Designing a minibinder against a viral DUF3310 protein

The target is a DUF3310 domain-containing protein from a viral metagenome, and the sequence used here may be one domain of it.

Target sequence: MTYMRLSQWIRFHHQMNSHIIDYTLEQYGNPEGDEQVEGFTVADCWQNIQRYYNRRNSNTRGNKEKLRDLIKVAHYAQLAYDKLKEELGEEDVY

Starting binder, 63 residues: DYEKYGLSPELFEEAEELIKNVGLARGSPLTKKEIEELYKLIAKDDLRGTADYAFEIIASPPQ

Backbone model:
Amino acid sequence: MTYMRLSQWIRFHHQMNSHIIDYTLEQYGNPEGDEQVEGFTVADCWQNIQRYYNRRNSNTRGNKEKLRDLIKVAHYAQLAYDKLKEELGEEDVY
Amino acid sequence: DYEKYGLSPELFEEAEELIKNVGLARGSPLTKKEIEELYKLIAKDDLRGTADYAFEIIASPPQ
């Protein structure tokens, strides 16, 4: 059902917000971190996605870390989307 | 209850799940006004309006 998909996305959206807040605070504690992310190319984002995909079955820190890796993949996909959109001079897809 | 808002039982269950998750994402339970507006949007099958309002609620300052 369509509204169940909206509920599912809202749940994941909350996970993403929590992750982004933690990521931002960590970068603030390391002042050079924001410059590093701003300097990432689309290819750098894909490389990070590849890293988390490659370890999907060998993450030994527990099941929560597997879920966290998916959150990280989603975050790099969002970064890649924004960077690629800017590079192409395109509008949002929807 | 669900007939009061013109919702089928299945759609009411989906609305209740949405309301729960919007409240969790905002960090506080939805008000009666917010819940009733979501029911009305869902009852008229306004998916875009429902999604827009849900995220408007989520972006609001918590209680």
């Amino acid at each position: 059902m369509t509204y169940m998909r909206l509920s599912q996305w809202i749940r994941f959206h909350h996970q993403m917000n929590s992750h982004i807040i933690d990521y931002t605070l960590e970068q603030y504690g390391n002042p050079e971190g924001d410059e590093q992310v701003e300097g990432f190319t689309v290819a750098d984002c894909w490389q990070n996605i590849q890293r988390y995909y490659n370890r999907r079955n060998s993450n030994t820190r527990g099941n929560k870390e597997k879920l966290r890796d998916l959150i990280k993949v989603a975050h790099y996909a969002q970064l890649a989307y924004d960077k690629l959109k800017e590079e192409l001079g395109e509008e949002d897809v929807y | 209850d669900y007939e009061k808002y013109g919702l089928s039982p299945e759609l009411f269950e989906e609305a209740e799940e949405l309301i729960k998750n919007v409240g969790l994402a905002r960090g506080s339970p939805l008000t009666k006004k917010e819940i009733e507006e979501l029911y009305k949007l869902i009852a008229k099958d306004d998916l875009r309006g429902t999604a827009d309002y849900a995220f408007e609620i989520i972006a609001s300052p918590p209680q």

The site lies at the target's N-terminus, where Met1 and Thr2 lead into a helix. Along that helix the target offers the aromatic rings of Tyr3 and Trp9, the hydrophobic Met4, Leu6 and Ile10, and the polar or charged Ser7, Arg11, His13, His14 and Asn17. The starting binder meets the site mainly with its first and third helices.

All structures and binding outcomes described here are computed predictions, and none comes from an experiment. Each step edits the best design so far and is compared with it. Edits always refer to binder positions.

Step 1. With N21A and A25F, predicted binding is about the same as for the starting design. In the first helix, Ala21 keeps the contacts of Asn21 with the target's Ile10 and Arg11 and adds Ser7. Ala25 only grazes the target, whereas Phe25 lies against its Ile10, His13, His14 and Asn17. A broader contact surface does not guarantee an improvement, and the starting design stays.

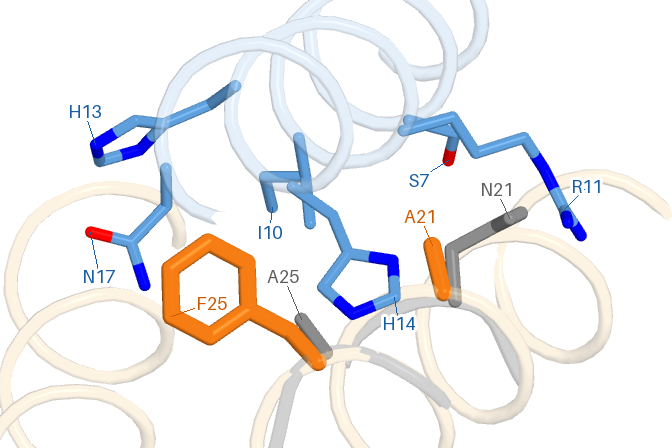
N21A and A25F beside target Ser7, Ile10, Arg11, His13, His14 and Asn17, with old side chains gray, new ones orange and target residues blue. Only one of the repeated predictions is pictured each time, with dashes for its possible hydrogen bonds; only those that persist from model to model count as bonds in the text.

Step 2. N21A alone is predicted to bind more tightly. Alanine again sits against the target's Ser7, Ile10 and Arg11. Elsewhere, binder Ala25 settles onto target His14, while binder Phe55 leaves target Trp9. A small side chain that favors helices plausibly fits this close approach better than the larger, polar asparagine. N21A is carried forward.

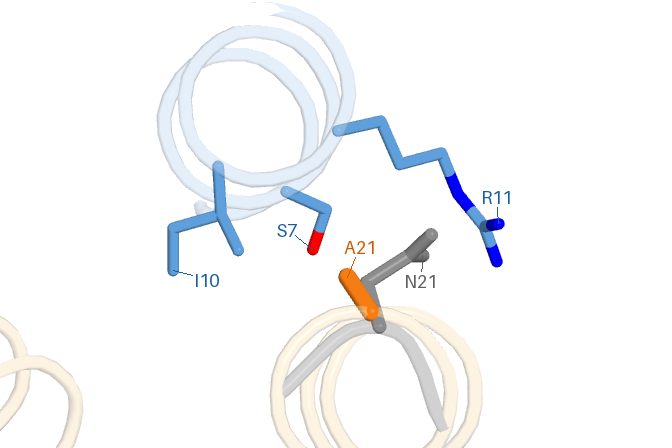
N21A with target Ser7, Ile10 and Arg11.

Step 3. D46F gives a design predicted to bind much more weakly. Both aspartate and phenylalanine at this loop position only brush the target's Tyr3, so the contacts do not explain the loss. Asp46 stays.

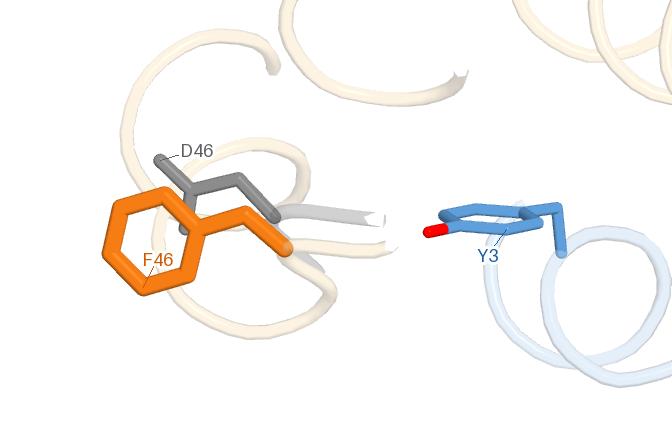
D46F near target Tyr3.

Step 4. After A21N and I35K, the binder is predicted to bind more weakly. The restored asparagine touches the target's Arg11 but gives up alanine's packing against Ser7 and Ile10. Position 35, in the second helix, has no lasting contact in either form. The result agrees with step 2, although I35K may contribute, and neither edit is kept.

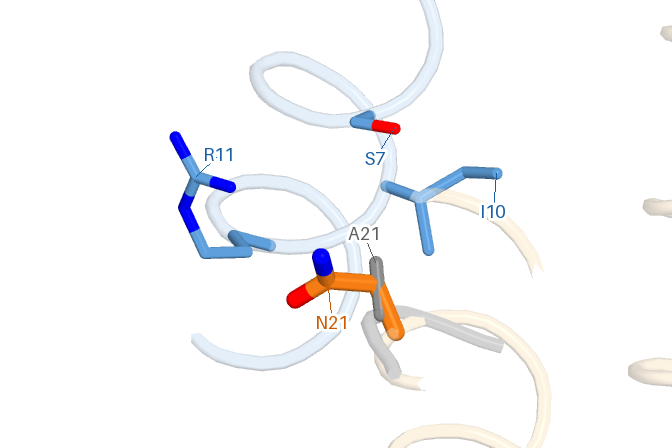
A21N with target Ser7, Ile10 and Arg11.

Step 5. E17F, K20R, V22I and L47A together leave predicted binding essentially unchanged. Phe17 still rests on the target's Met4 but cannot make glutamate's salt bridge to Arg11, and Ala47 loses most of leucine's contact with target Tyr3. Positions 20 and 22 remain marginal, while binder Phe55 regains target Trp9. The lost contacts may be dispensable, or gains may offset them. The edits are not adopted.

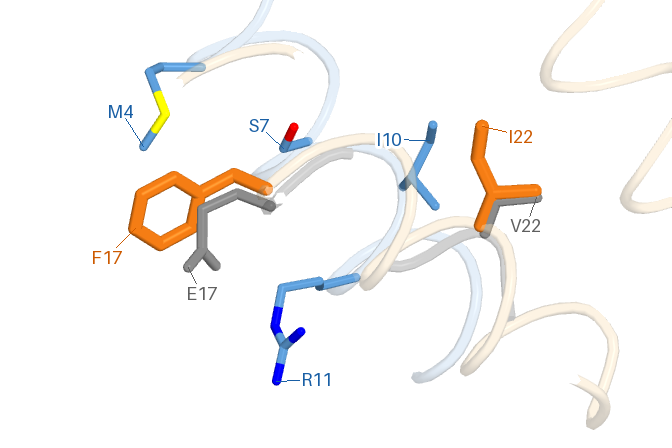
E17F and V22I with target Met4, Ser7, Ile10 and Arg11.

Step 6. The E14Y variant is predicted to bind far more weakly. Binder Glu14 packs against the target's Tyr3 and Met4 and hydrogen-bonds to the Tyr3 backbone. A carboxylate suits the start of a helix, where backbone NH groups lack partners, and a bulky, neutral tyrosine probably cannot fill that role. The variant cannot be placed reliably on the target, so its contacts are unknown. Glu14 stays.

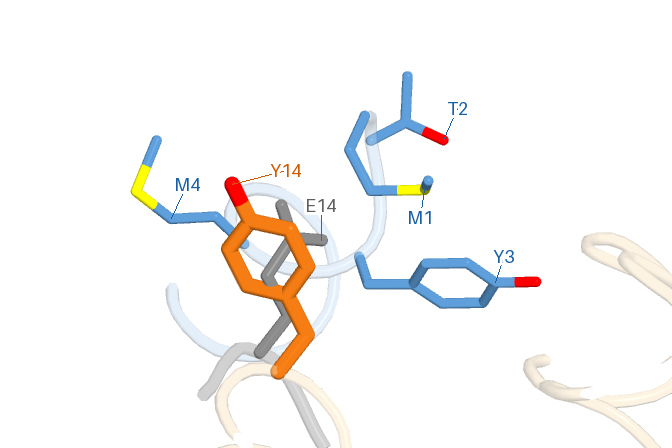
E14Y with target Met1, Thr2, Tyr3 and Met4.

Step 7. Combining L18F, A21S, A25E and D46E makes predicted binding much weaker. Beforehand, binder Leu18 packs against target Leu6, with a backbone hydrogen bond to Ser7, and Ala21 and Ala25 fit against the same target helix. Afterwards, no dependable bound arrangement emerges. Crowding at 18 or added polarity at 21 and 25 could be responsible, but the effects cannot be separated, and all are discarded.

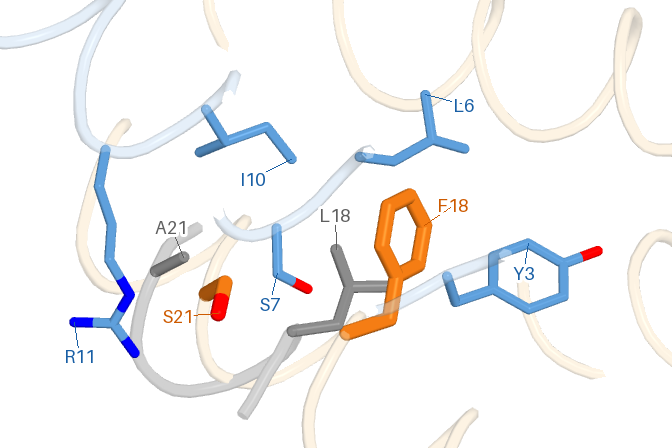
L18F and A21S with target Tyr3, Leu6, Ser7, Ile10 and Arg11.

Step 8. With A25F and F55Y, the design is predicted to bind more tightly. Where Ala25 reaches only the target's His14, Phe25 spans Ile10, His13, His14 and Asn17. In the third helix, Tyr55 keeps the ring's packing against target Ile10 and His13 and adds hydrogen bonds to Trp9 and His13, as its new hydroxyl allows. Binder Leu24 also comes against target His14. Since Phe25 brings no apparent benefit in step 1, the gain may come from Tyr55 or from the rings working together. Both edits join N21A in the best design so far.

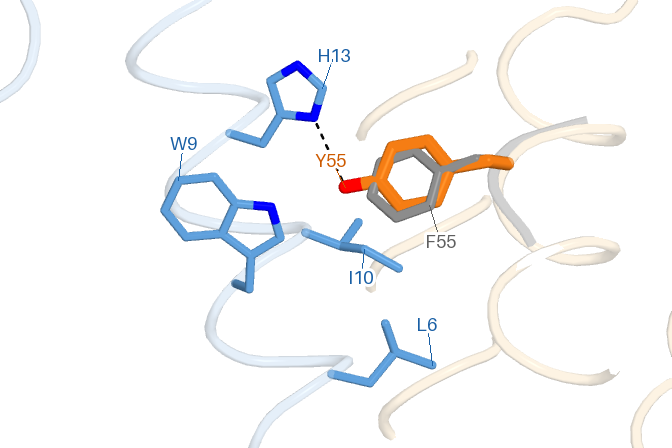
F55Y with target Leu6, Trp9, Ile10 and His13.

Step 9. I42T and L47D yield a binder predicted to bind much more weakly. Both positions still touch the target's Tyr3, and Asp47 adds a hydrogen bond to it and a contact with Thr2, but binder Asp45 loses its own hydrogen bond to Tyr3. Polar side chains probably make a poorer cradle for the aromatic ring than isoleucine and leucine do. The pair is dropped.

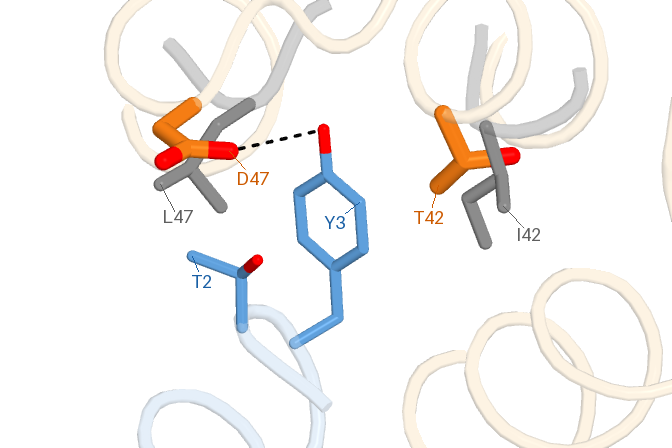
L47D and I42T with target Thr2 and Tyr3.

Step 10. The variant carrying D1S, A21N, F25A and K44N is predicted to bind far more weakly. Asn21 retains only the target's Arg11, and Ala25 hardly reaches the surface that phenylalanine covers. Binder Leu24 also leaves target His14, and the hydrogen bonds from Asp45 to target Tyr3 and from Tyr55 to target His13 disappear. Positions 1 and 44 make no stable contact, so the edits at 21 and 25 are the likelier causes. Nothing is carried forward.

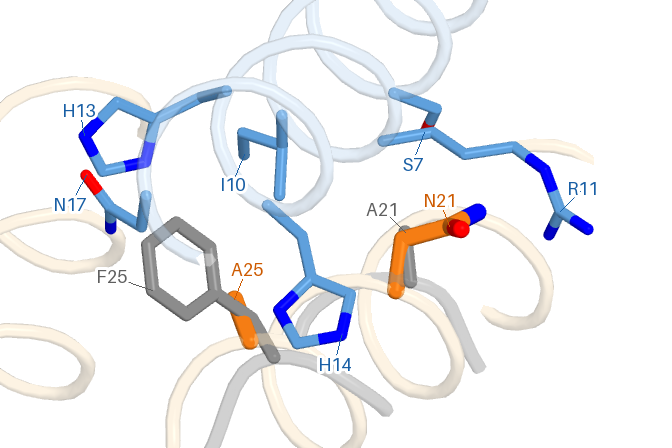
F25A and A21N with target Ser7, Ile10, Arg11, His13, His14 and Asn17.

Step 11. Y2H, E13A, A21N and F25A also weaken predicted binding greatly. Binder positions 2 and 13 stay off the interface, while Asn21 and Ala25 merely skim the target helix. Once more, Leu24 loses target His14 and Tyr55 loses its hydrogen bond to target His13. Seeing the same losses with different accompanying edits strengthens the case against the shared pair, and the variant is set aside.

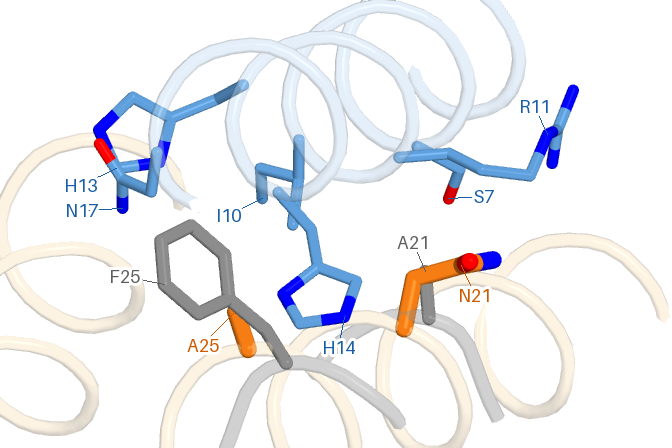
F25A and A21N facing target Ser7, Ile10, Arg11, His13, His14 and Asn17.

Step 12. Pairing A21N with L41D gives much weaker predicted binding. Alanine's packing against the target's Ser7, Ile10 and Arg11 fades to glancing contact, and binder Leu24 leaves target His14 even with Phe25 present. Position 41 only grazes target Tyr3 either way, though a charge in place of leucine might unsettle the binder's second helix. Neither edit is kept.

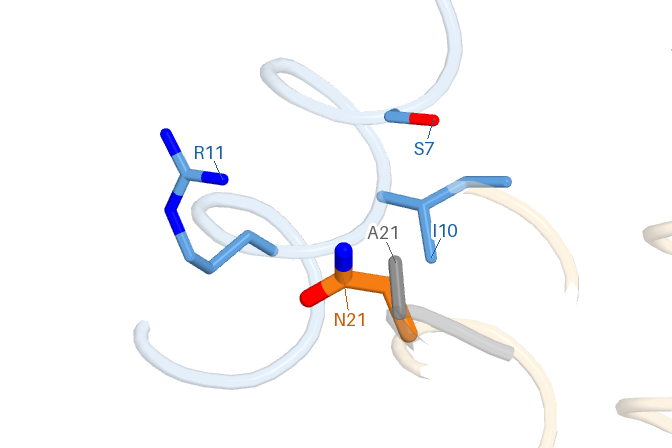
A21N beside target Ser7, Ile10 and Arg11.

Step 13. With E14V, E17M, L41Y and A54V, the design is predicted to bind far more weakly, and its position on the target is uncertain. Valine cannot reproduce the hydrogen bond from Glu14 to the target's Tyr3 backbone, nor methionine the salt bridge from Glu17 to target Arg11. Binder Leu41 and Ala54 have little target contact to lose. Steps 5 and 6 make position 14 a stronger suspect than 17, without isolating it. The best design so far is unchanged.

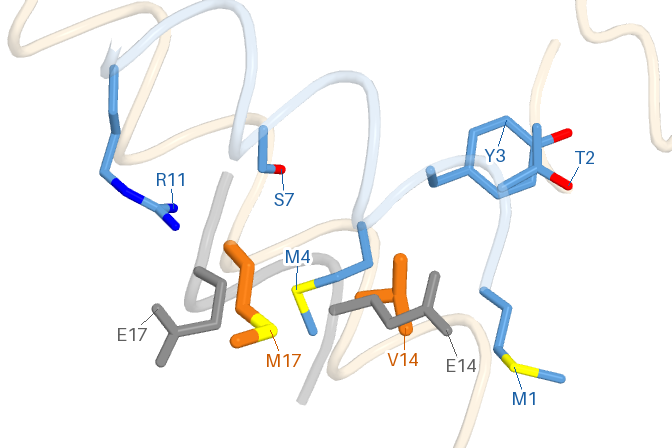
E14V and E17M with target Met1, Thr2, Tyr3, Met4, Ser7 and Arg11.

Step 14. F25Y plus D45I is predicted to bind much more weakly. One edit adds a hydroxyl to the ring lying across the target's Ile10, His13, His14 and Asn17. The other removes the loop aspartate that hydrogen-bonds to target Tyr3. Either could matter, and there is no trustworthy model of the new complex to help distinguish them. Both are dropped.

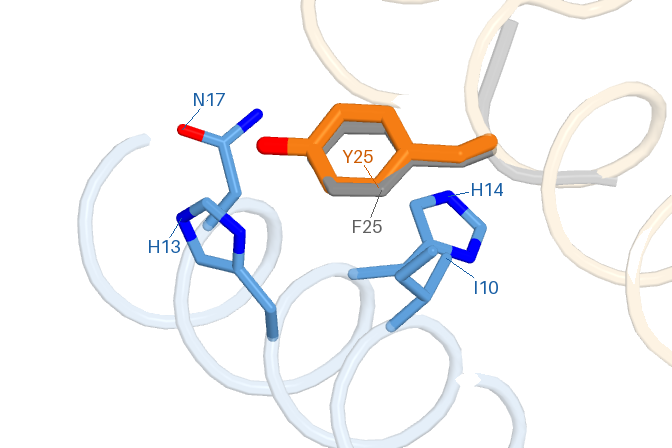
F25Y with target Ile10, His13, His14 and Asn17.

Step 15. D46W weakens predicted binding. Trp46 gains a backbone hydrogen bond to the target's Tyr3, which Asp46 scarcely touches, while binder Ile58 loses its packing against target Ile10. Both aromatic replacements at 46 fare worse than aspartate, perhaps because the loop's shape depends on a small polar residue. Asp46 is retained.

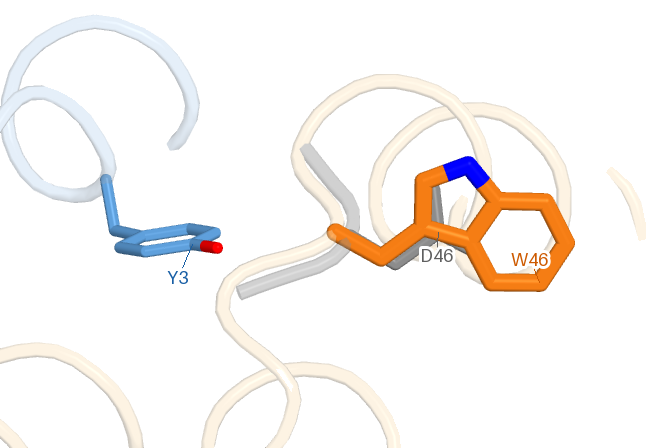
D46W near target Tyr3.

Step 16. With F25Q alone, the binder is predicted to bind far more weakly. Glutamine packs against the target's His14 and hydrogen-bonds to both its side chain and its backbone, but abandons Ile10, His13 and Asn17. This single edit suggests that broad coverage by a ring is worth more here than hydrogen bonds, which must compete with water. Phe25 stays.

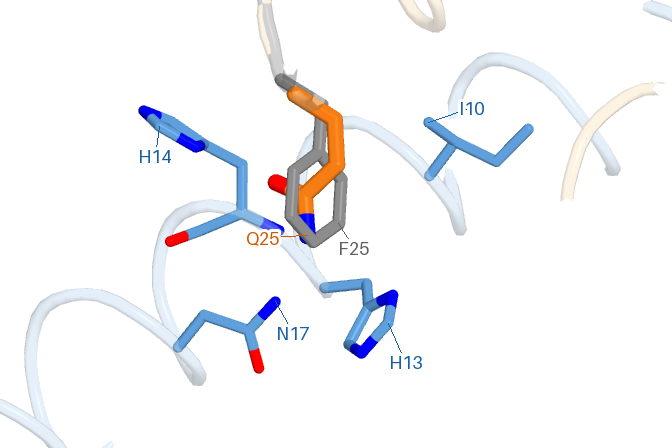
F25Q with target Ile10, His13, His14 and Asn17.

Step 17. L18F, K20F, F25E and L47Y produce a large drop in predicted binding. A charge replaces the Phe25 ring, and bulkier rings replace Leu18 against target Leu6, Leu47 against target Tyr3, and the peripheral Lys20. The new contacts cannot be modelled with confidence. Step 16 points to the loss of Phe25, and L18F also appears in the much weaker variant of step 7, but neither is isolated here. The set is discarded.

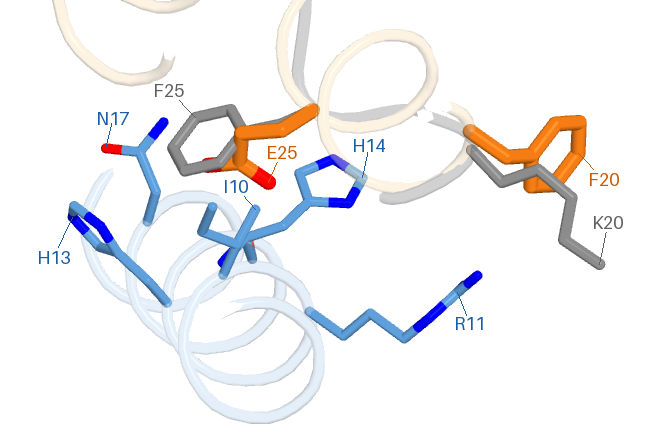
F25E and K20F, laid onto the earlier design's pose, with target Ile10, Arg11, His13, His14 and Asn17.

Step 18. After E14N, L18E, D45P and A54G, the design is predicted to bind much more weakly and has no convincing placement on the target. The edits remove Glu14 and Asp45, both hydrogen-bond partners of target Tyr3, and put a charge where Leu18 meets the hydrophobic target Leu6. Proline and glycine may also disturb the binder's backbone. Any of these could contribute, and none is kept.

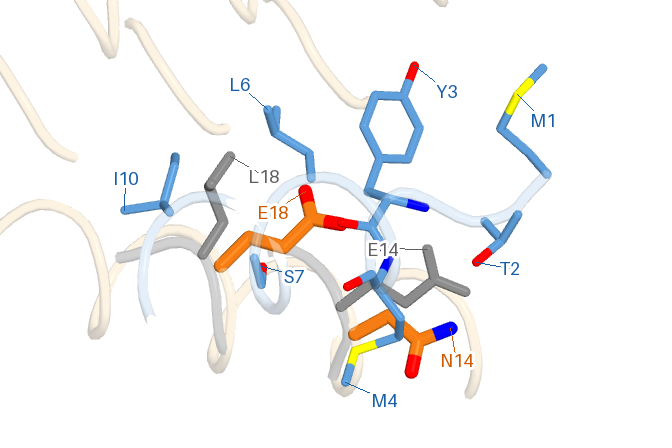
E14N and L18E, laid onto the earlier design's pose, with target residues including Tyr3, Met4, Leu6 and Ser7.

Step 19. With G23A, L47F, D52N and A59N, the design is predicted to bind more tightly. Phe47 keeps leucine's contact with the target's Tyr3 and extends to Leu6, plausibly filling this hydrophobic patch more completely. The other edited positions make no lasting target contact, although alanine in place of glycine may steady the first helix. The credit belongs to the set, which is carried forward whole.

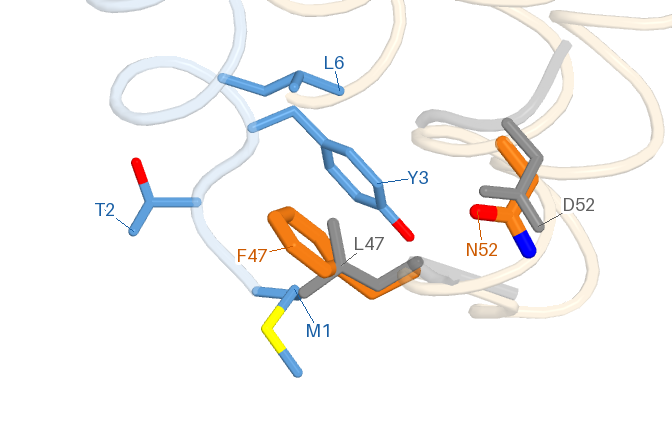
L47F and D52N with target Met1, Thr2, Tyr3 and Leu6.

The design from step 19 is the best overall and is predicted to bind much more tightly than the start, with a confidently modelled interface. It carries N21A, G23A, A25F, L47F, D52N, F55Y and A59N.

Final binder: DYEKYGLSPELFEEAEELIKAVALFRGSPLTKKEIEELYKLIAKDDFRGTANYAYEIINSPPQ

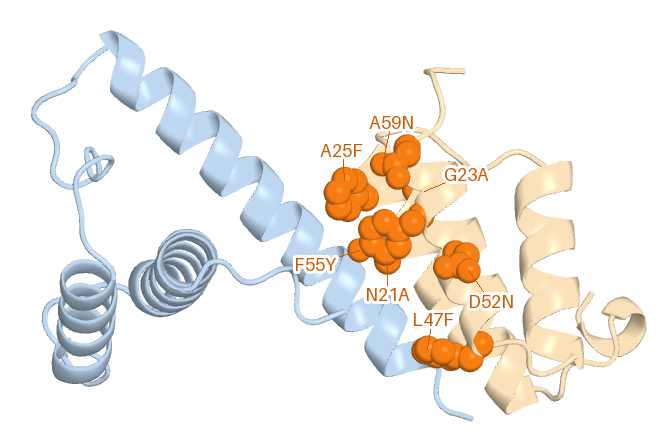
The whole final complex, with the target pale blue, the binder pale orange and side chains that differ from the start as orange spheres.

At the beginning of the target helix, the predictions favor a binder that surrounds Tyr3 and covers Leu6. Binder Glu14 supplies a carboxylate for the Tyr3 backbone, and Asp45 also hydrogen-bonds to that residue. The packing around them is mostly hydrophobic, coming from binder Leu11, Leu18, Ile42, Phe47, Thr50 and Ala51.

Farther along, they favor a small alanine at binder position 21, against target Ser7 and Ile10. Beyond it, they favor phenylalanine at 25 together with tyrosine at 55, so that both rings lie against target Ile10 and His13 while the tyrosine hydrogen-bonds to Trp9 and His13.

The clearest choices to avoid, judging from single edits, are tyrosine at 14, asparagine at 21, glutamine at 25, and phenylalanine or tryptophan at 46. Combined edits also argue, less directly, against replacing Leu18 or making positions 42 and 47 polar. Across this site, the predictions favor new hydrogen bonds when the hydrophobic packing around them is preserved.